Designing a minibinder against a bacterial aldolase

The target is bacterial 2-dehydro-3-deoxy-phosphogluconate aldolase, an enzyme of the Entner-Doudoroff pathway of sugar breakdown.

Target sequence: MSTVTEKISTLGVVPVVVLEDAKDAAPLAKALVEGGLPCAEVTFRTDAAEESIKIMTSEYPDMFVGAGTVLTIEQVDRAVAAGAKFIVSPGFDPEIVDYCLSKEIPVFPGCITPSEVAQAVKRGLKVVKFFPAEQFGGVATIKAMAAPYVGLKFMPTGGVSAKNLESYLSCDKIVACGGSWMVKGDLVKAGKFDEIKAMTEEAVKLVAEIRNK

Starting binder, 92 residues: SRRLAGLIRFLRYNDEDGALDDEYFEFVEYRSPKHPRYFEAFLKVFGLEEAAAAEEPPPIVSGLTALDYAKALARFFAAAEEGDESPLRLAS

Co-folded model of the target and the binder:
């Protein structure tokens, strides 16, 4: 496992962040870091993504910030230049994956089928996103797809929350889960960073409880 | 596309339990343009062509939930990624 993957595995949850305005990046990063979860996947679904990553990585150099919803090589380059430590794509795109590998950039492509997983394994990837997790069968589907590939691990995203986190993290094929429940857009827009911090602390405690079993 | 946006509005409007998150809709937005024949087949098989075209999303009247439709759409796109054309034949 790469150092990036080991850090994500230790944290257990990767917040999936959509920011409409980069002004919110610093207070959000503060809430996450002080809440004990110094990690974020900032999605390129909005124009604020690049600047938000730059703010988070500048203010919190040890925070583990990556870029999500990366669809083009140009976005990969912008994300890395802004300080992103990893790239997440919504599906398996050989152009994106091969580019990231050629630059030694950690990449986690979204996969929902055995064919997509096989393409990732052929390229030497040890971790893939399983996306959308709950809507495509959750843990049961992950176990079935993982069975041929002893060393392969999954990072499920989509429909994951505090309610089902234990079912995912109890599976030895799952290194961490992506989720957005502690960083929902309405909380950010309302400036409720104290609530975000509290929900982050609860998520960290839940991961510790699950893994202490 | 206009019909994709219409389907997303329909699913969001009918998602009474909050089962569909932004990650699910990102998946749909990513996969639909790559598999337009499967997207159209889904709309046809599930009788959602008018709902997807509507400016105001109608309520579900089929007895299915928004989550049921979402799972079916994910399976249509998964079939597309595997080269499985059975959803297209079902729509014909």
């Amino acid at each position: 496992m790469s150092t990036v993957t080991e850090k994500i595995s230790t944290l257990g949850v990767v917040p999936v962040v959509v920011l409409e305005d980069a002004k919110d990046a610093a207070p959000l990063a503060k809430a996450l870091v002080e809440g004990g979860l110094p990690c974020a996947e900032v999605t390129f679904r909005t124009d604020a993504a690049e600047e938000s990553i730059k703010i988070m990585t500048s203010e919190y150099p040890d925070m583990f910030v990556g870029a999500g919803t990366v669809l083009t090589i140009e976005q990969v380059d912008r994300a890395v230049a802004a300080g992103a430590k990893f790239i997440v794509s919504p599906g398996f795109d050989p152009e994106i994956v091969d580019y990231c590998l050629s630059k030694e950039i950690p990449v986690f492509p979204g996969c929902i089928t055995p064919s997509e997983v096989a393409q990732a394994v052929k390229r030497g990837l040890k971790v893939v996103k399983f996306f959308p997790a709950e809507q495509f069968g959750g843990v049961a589907t992950i176990k079935a797809m993982a069975a041929p590939y002893v060393g392969l691990k999954f990072m499920p995203t989509g429909g994951v929350s505090a309610k089902n986190l234990e079912s995912y993290l109890s599976c030895d094929k799952i290194v961490a889960c992506g989720g957005s429940w502690m960083v929902k857009g309405d909380l950010v827009k309302a400036g409720k960073f104290d609530e975000i911090k509290a929900m982050t602390e609860e998520a960290v405690k839940l991961v510790a409880e699950i893994r202490n079993k | 596309s206009r019909r994709l946006a219409g389907l997303i509005r329909f699913l969001r409007y009918n998602d009474e339990d909050g089962a569909l998150d932004d990650e699910y809709f990102e998946f749909v937005e990513y996969r639909s343009p790559k598999h337009p024949r499967y997207f159209e087949a889904f709309l046809k098989v599930f009788g959602l062509e008018e709902a997807a075209a509507a400016e105001e999303p109608p309520p579900i009247v089929s007895g299915l939930t928004a989550l049921d439709y979402a799972k079916a759409l994910a399976r249509f796109f998964a079939a597309a990624e595997e080269g499985d054309e059975s959803p297209l034949r079902l729509a014909s």

The target site consists mostly of loops. It offers nonpolar surfaces at Leu71, Pro90, Ile112, Phe131, Pro132 and Phe136, and polar partners at Arg45, Thr69, Thr113, Ser115, Glu116 and Ser180. The binder meets it chiefly with helices 2 and 5.

All structures and binding effects here, however plausible, are computed rather than measured. Each design is compared with the parent sequence, the best one so far, and replacements always refer to the binder.

1. Y24W/R31K/E82R is predicted to diminish binding greatly. In the parent, Tyr24 rests on target Pro132 and Gln135, Arg31 forms a salt bridge with target Glu116, and Glu82 hydrogen-bonds to target Thr113 and Ser115. The new design cannot be placed reliably. Reversing the charge at 82 removes a hydrogen-bond acceptor, but any of the replacements could be responsible.

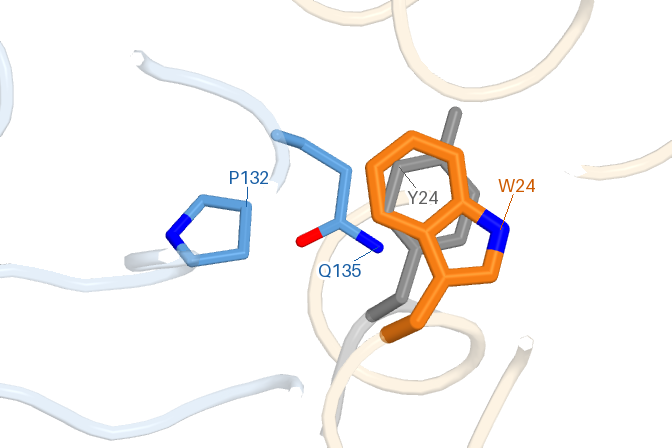
Y24W beside target Pro132 and Gln135, with the old side chain gray, the new one orange and target residues blue. The close-ups each come from a single predicted structure, whose polar contacts are dashed; the text goes by what most predictions agree on, which may be fewer bonds.

2. For E26L/R75Y, the predicted effect is strongly negative. Binder Glu26 lies against target Arg45, Thr69 and Phe131 and hydrogen-bonds to that threonine, while binder Arg75 touches target Phe136. Leucine's side chain cannot supply such a bond, although without a dependable model of the complex the cause stays open.

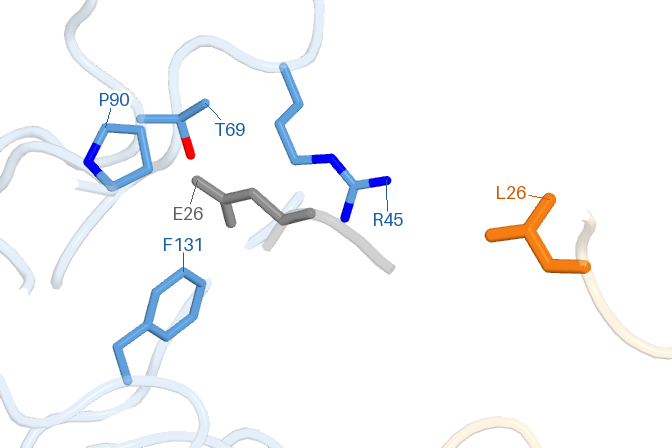
E26L, laid onto the earlier design's pose, near target Arg45, Thr69 and Phe131.

3. D22R/E82N is computed to be highly unfavorable. No clear binding arrangement emerges. Binder Asp22 bonds to target Arg45 through its backbone, which arginine could in principle preserve. Asparagine at 82 is shorter than glutamate and neutral, so it may serve target Thr113 and Ser115 less well.

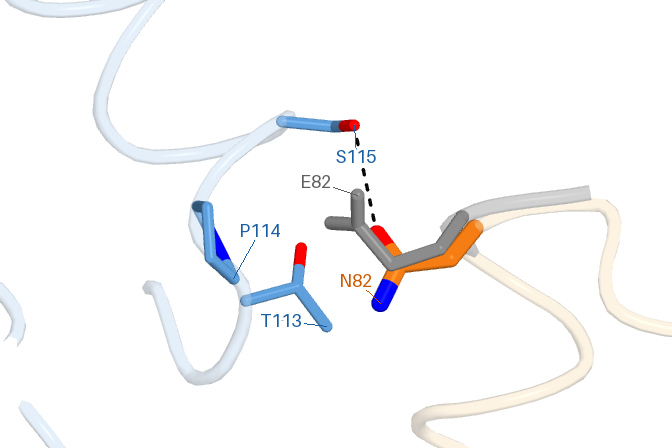
E82N with target Thr113, Pro114 and Ser115.

4. E23I/Y30N/E81R has a large negative predicted effect. The binder's position becomes uncertain. Isoleucine cannot reproduce the hydrogen bond from binder Glu23 to target Ser180, and asparagine lacks the ring that binder Tyr30 lays across target Leu71, Pro90 and Gly91. Either loss could matter, as could the arginine.

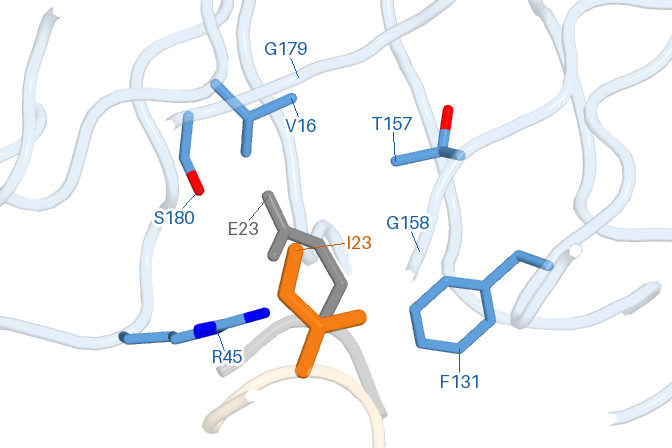
E23I among target Val16, Phe131, Thr157 and Ser180.

5. F27W is predicted to diminish binding. Binder Phe27 sits against target Ile112, Phe131 and Pro132. Tryptophan trades target Ile112 for Phe136 and hydrogen-bonds to the Phe131 backbone, while binder Ala74 replaces Arg75 as a contact for target Phe136. The larger ring may shift the packing at a cost the new bond does not repay.

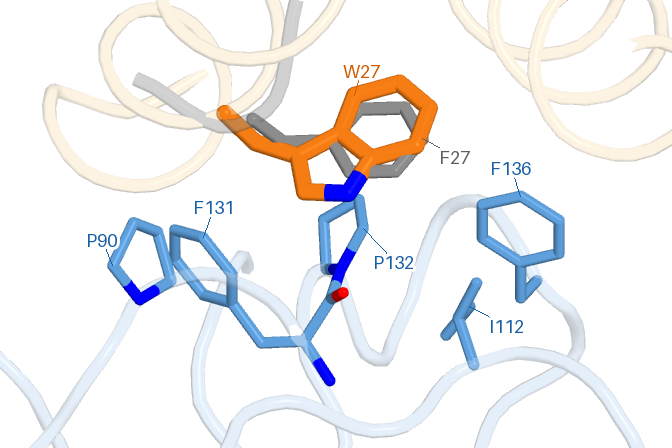
F27W with target Ile112, Phe131, Pro132 and Phe136.

6. The predicted effect of E26S is negative. Serine still touches target Arg45, but loses Phe131 and Thr69, including the hydrogen bond. Polarity alone seems insufficient without glutamate's reach or charge.

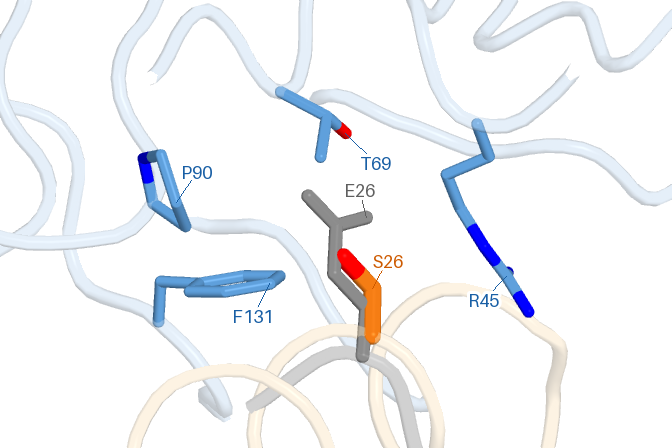
E26S with target Arg45, Thr69 and Phe131.

7. D21E/F27W/P87V is computed to be very unfavorable. It yields no trustworthy complex. In the parent, Asp21 touches target Gly158 and bonds to the Gly159 backbone, whereas binder Pro87 has no stable contact. F27W alone has a milder predicted cost, suggesting that at least one of its companions adds to the harm.

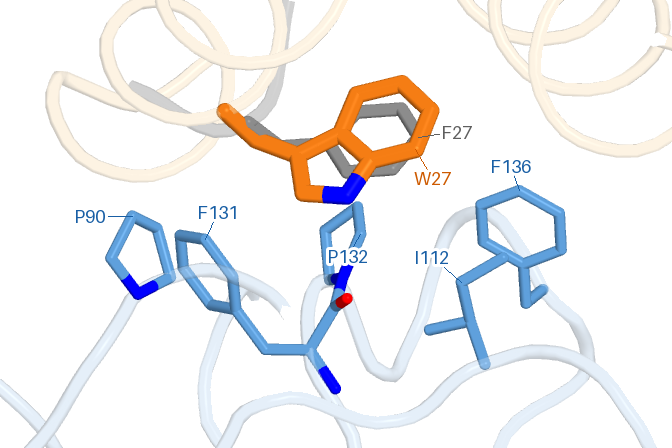
F27W near target Pro90, Ile112, Phe131 and Pro132.

8. P33K is predicted to boost binding, and it enters the parent sequence. Neither residue at 33 holds a lasting contact with the target, but binder Ala74 now meets target Phe136. Proline lacks the backbone NH that helices use for hydrogen bonding, so replacing it may steady helix 2.

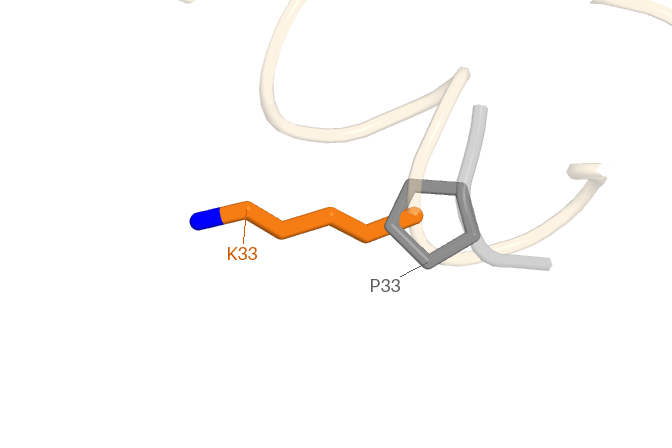
P33K, with no target residue near enough to draw.

9. R31Y/I60P/A74V is computed to be favorable, and all three replacements carry forward. Binder Tyr31 exchanges the salt bridge to target Glu116 for a hydrogen bond. Where alanine at 74 reached only target Phe136, valine also reaches Ile112 and Pro132, plausibly filling a nonpolar gap. Binder Pro60, in a loop, has no regular partner. The gain comes despite lost contacts from binder Ala19 to target Gln135 and binder Glu81 to target Thr113, and cannot be assigned to one replacement.

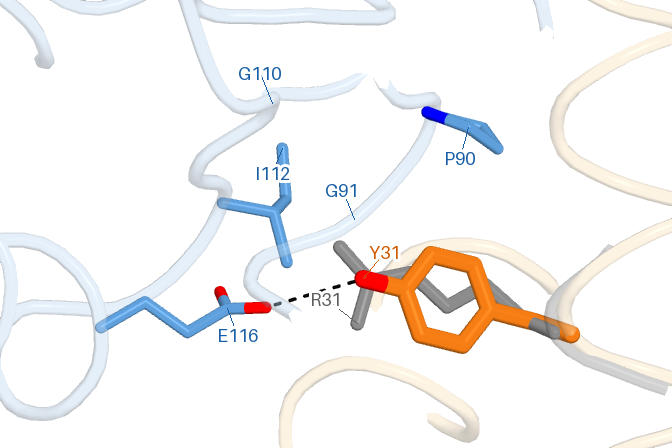
R31Y with target Pro90, Gly91, Ile112 and Glu116.

10. Y30L is predicted to diminish binding sharply. Leucine keeps target Pro90 but gives up Leu71 and Gly91. Binder Tyr31 also loses its bond to target Glu116, and binder Val74 leaves target Ile112. The broad ring apparently both covers this surface and supports neighboring contacts.

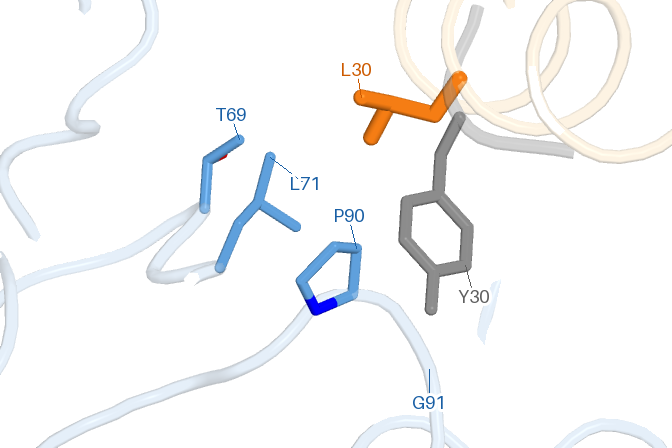
Y30L against target Leu71, Pro90 and Gly91.

11. With E81R, the predicted effect is strongly negative. Locally the exchange looks attractive: a like-charge pairing with target Glu116 becomes a salt bridge, and arginine also touches target Ile112 and bonds to the Gly110 backbone. However, binder Tyr30, Tyr31 and Val74 lose their respective interactions with target Gly91, Glu116 and Ile112. Arginine may be displacing more valuable contacts.

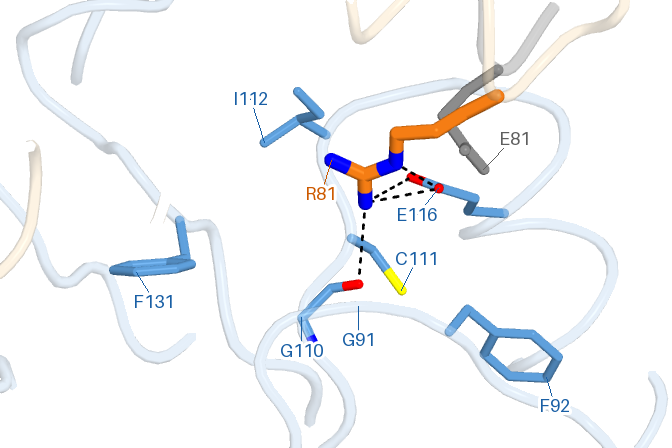
E81R with target Gly110, Ile112 and Glu116.

12. D21E/F27M is computed to be highly unfavorable. The binder finds no convincing placement. Lengthening residue 21 could spoil its fit to target Gly158 and Gly159, while flexible methionine replaces a flat ring against target Phe131 and Pro132. Their effects cannot be separated.

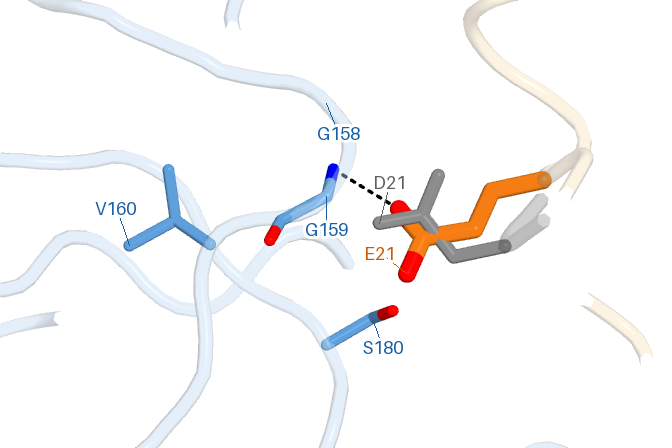
D21E beside target Gly158, Gly159, Val160 and Ser180.

13. Y30L/Y31F is predicted to diminish binding greatly. Binder Leu30 again keeps only target Pro90, and binder Val74 again loses target Ile112. Phenylalanine at 31 lacks the hydroxyl for bonding to target Glu116 and merely grazes Pro90 and Gly91. Since Y30L alone is already costly, the hydroxyl's worth remains unclear.

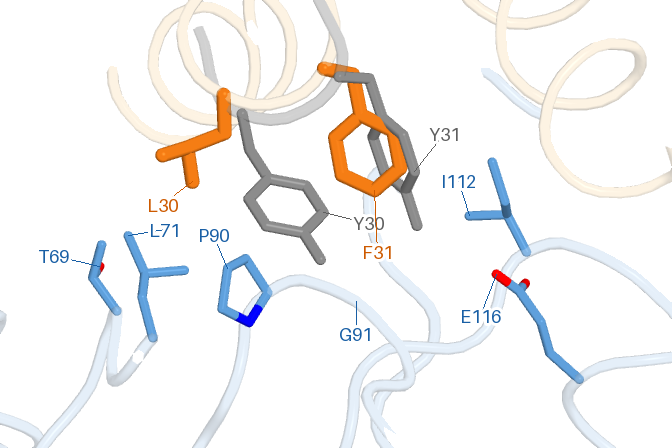
Y30L/Y31F with target Leu71, Pro90, Gly91 and Glu116.

14. For A5R/S32A the predicted effect is positive, and both replacements join the parent sequence. Neither position, in helices 1 and 2 respectively, engages the target consistently before or after, so contacts do not explain the gain. Alanine's preference for helices may contribute.

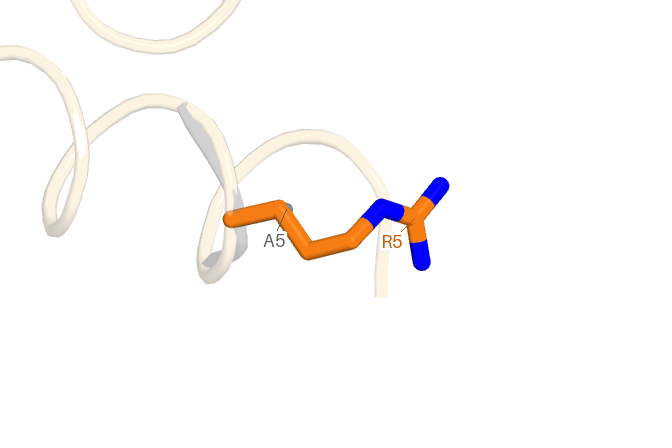
A5R, with no target residue close enough to show.

15. E23D/E26Y is computed to be very unfavorable. The shorter acid at 23 touches target Phe131 but loses Val16, Thr157 and the bond to Ser180. Tyrosine at 26 keeps target Arg45 and Thr69 and trades Phe131 for Pro90, but makes no hydrogen bond. Binder Asp21 also stops resting on target Gly158. The missing polar anchors are a likely cause.

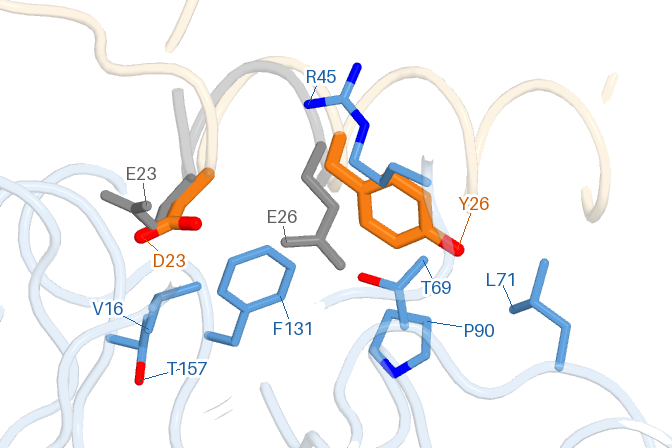
E23D/E26Y with target Val16, Arg45, Thr69, Phe131 and Thr157.

16. A large negative effect is predicted for D21E/Y24F/S86A. Binder Phe24 retains target Pro132 and Gln135, and position 86 remains without a stable contact. Binder Glu21 loses the bond to target Gly159 and only brushes that region, while binder Glu23 moves from target Thr157 to Phe131, which binder Glu26 loses. This points toward D21E, although it is never tested alone.

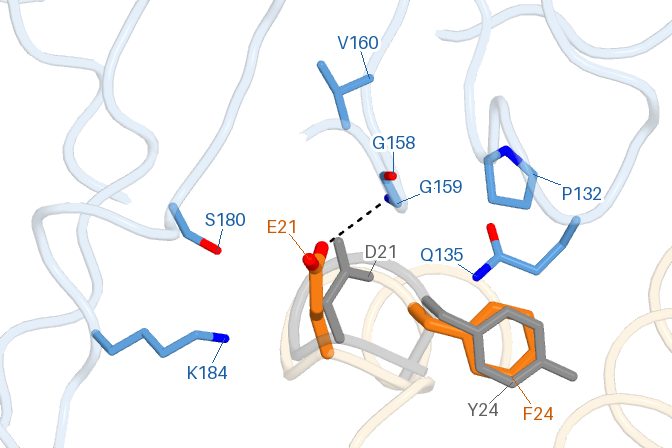
D21E/Y24F with target Pro132, Gln135, Gly158 and Gly159.

17. E29F/K71H/E82D is predicted to diminish binding severely. Phenylalanine removes the parent's salt bridge from Glu29 to target Arg45, and histidine at 71 meets target Phe136 instead of Gln135. Aspartate at 82 still touches target Thr113 and bonds to Ser115, but loses the bonds to Thr113 and the Ser115 backbone. Binder Ala78 leaves target Phe136. Together these losses seem to outweigh a restored bond from binder Ala19 to target Gln135.

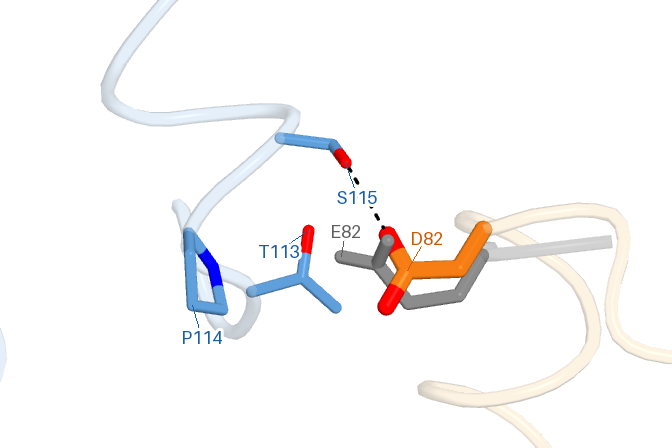
E82D with target Thr113, Pro114 and Ser115.

18. On its own, E26L is computed to be strongly unfavorable. Leucine stays against target Arg45 and Phe131 but loses Thr69. Serine, tyrosine and leucine all forfeit the hydrogen bond there, suggesting that this position favors a long acceptor with a negative charge near target Arg45.

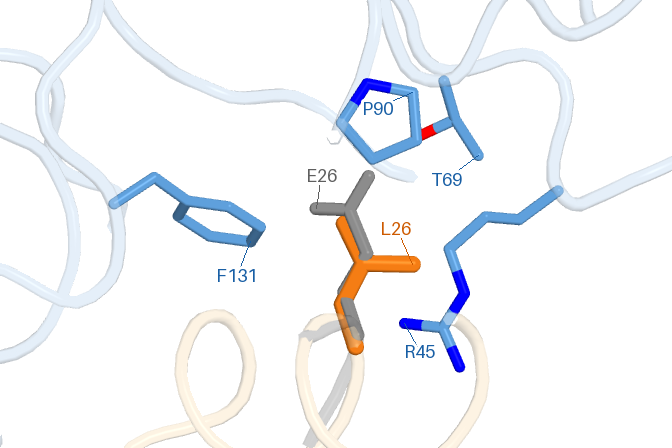
E26L with target Arg45, Thr69, Pro90 and Phe131.

The best overall is design 14, which carries A5R/R31Y/S32A/P33K/I60P/A74V and is predicted to bind far better than the starting binder, with a confidently modelled interface.

Final sequence: SRRLRGLIRFLRYNDEDGALDDEYFEFVEYYAKKHPRYFEAFLKVFGLEEAAAAEEPPPPVSGLTALDYAKALVRFFAAAEEGDESPLRLAS

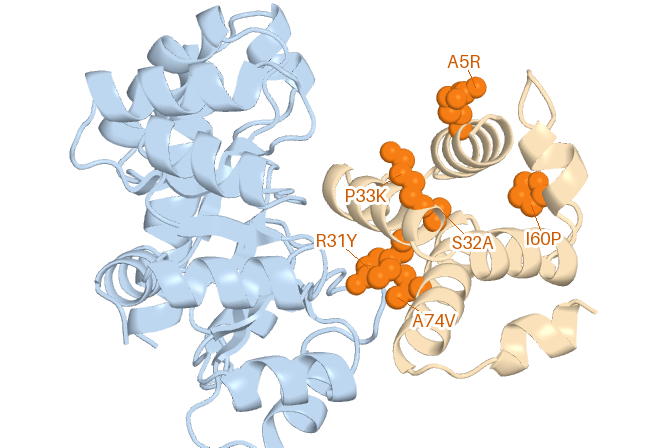
The final complex, with the target pale blue, the binder pale orange and side chains that differ from the start as orange spheres.

The predictions favor a binder whose acids have the reach to meet particular polar groups. Binder Asp21, Glu23, Glu26 and Glu29 pair respectively with the target's Gly159 backbone, Ser180, Thr69 and Arg45, while binder Glu82 holds target Thr113 and Ser115. The evidence is firmest at 26, since the others change only in combinations.

For packing, they favor binder Tyr30 across target Leu71, Pro90 and Gly91, binder Phe27 against target Phe131 and Pro132, and a ring at 24 beside target Pro132 and Gln135. Valine at 74 on the nonpolar patch and tyrosine at 31 beside target Glu116 belong to a favorable combination, and helix-friendly residues at 32 and 33 may help indirectly. The predictions argue against resizing or neutralizing the anchoring acids, enlarging the ring at 27, removing the ring at 30, or placing arginine at 81, where a new salt bridge comes with the loss of neighboring contacts.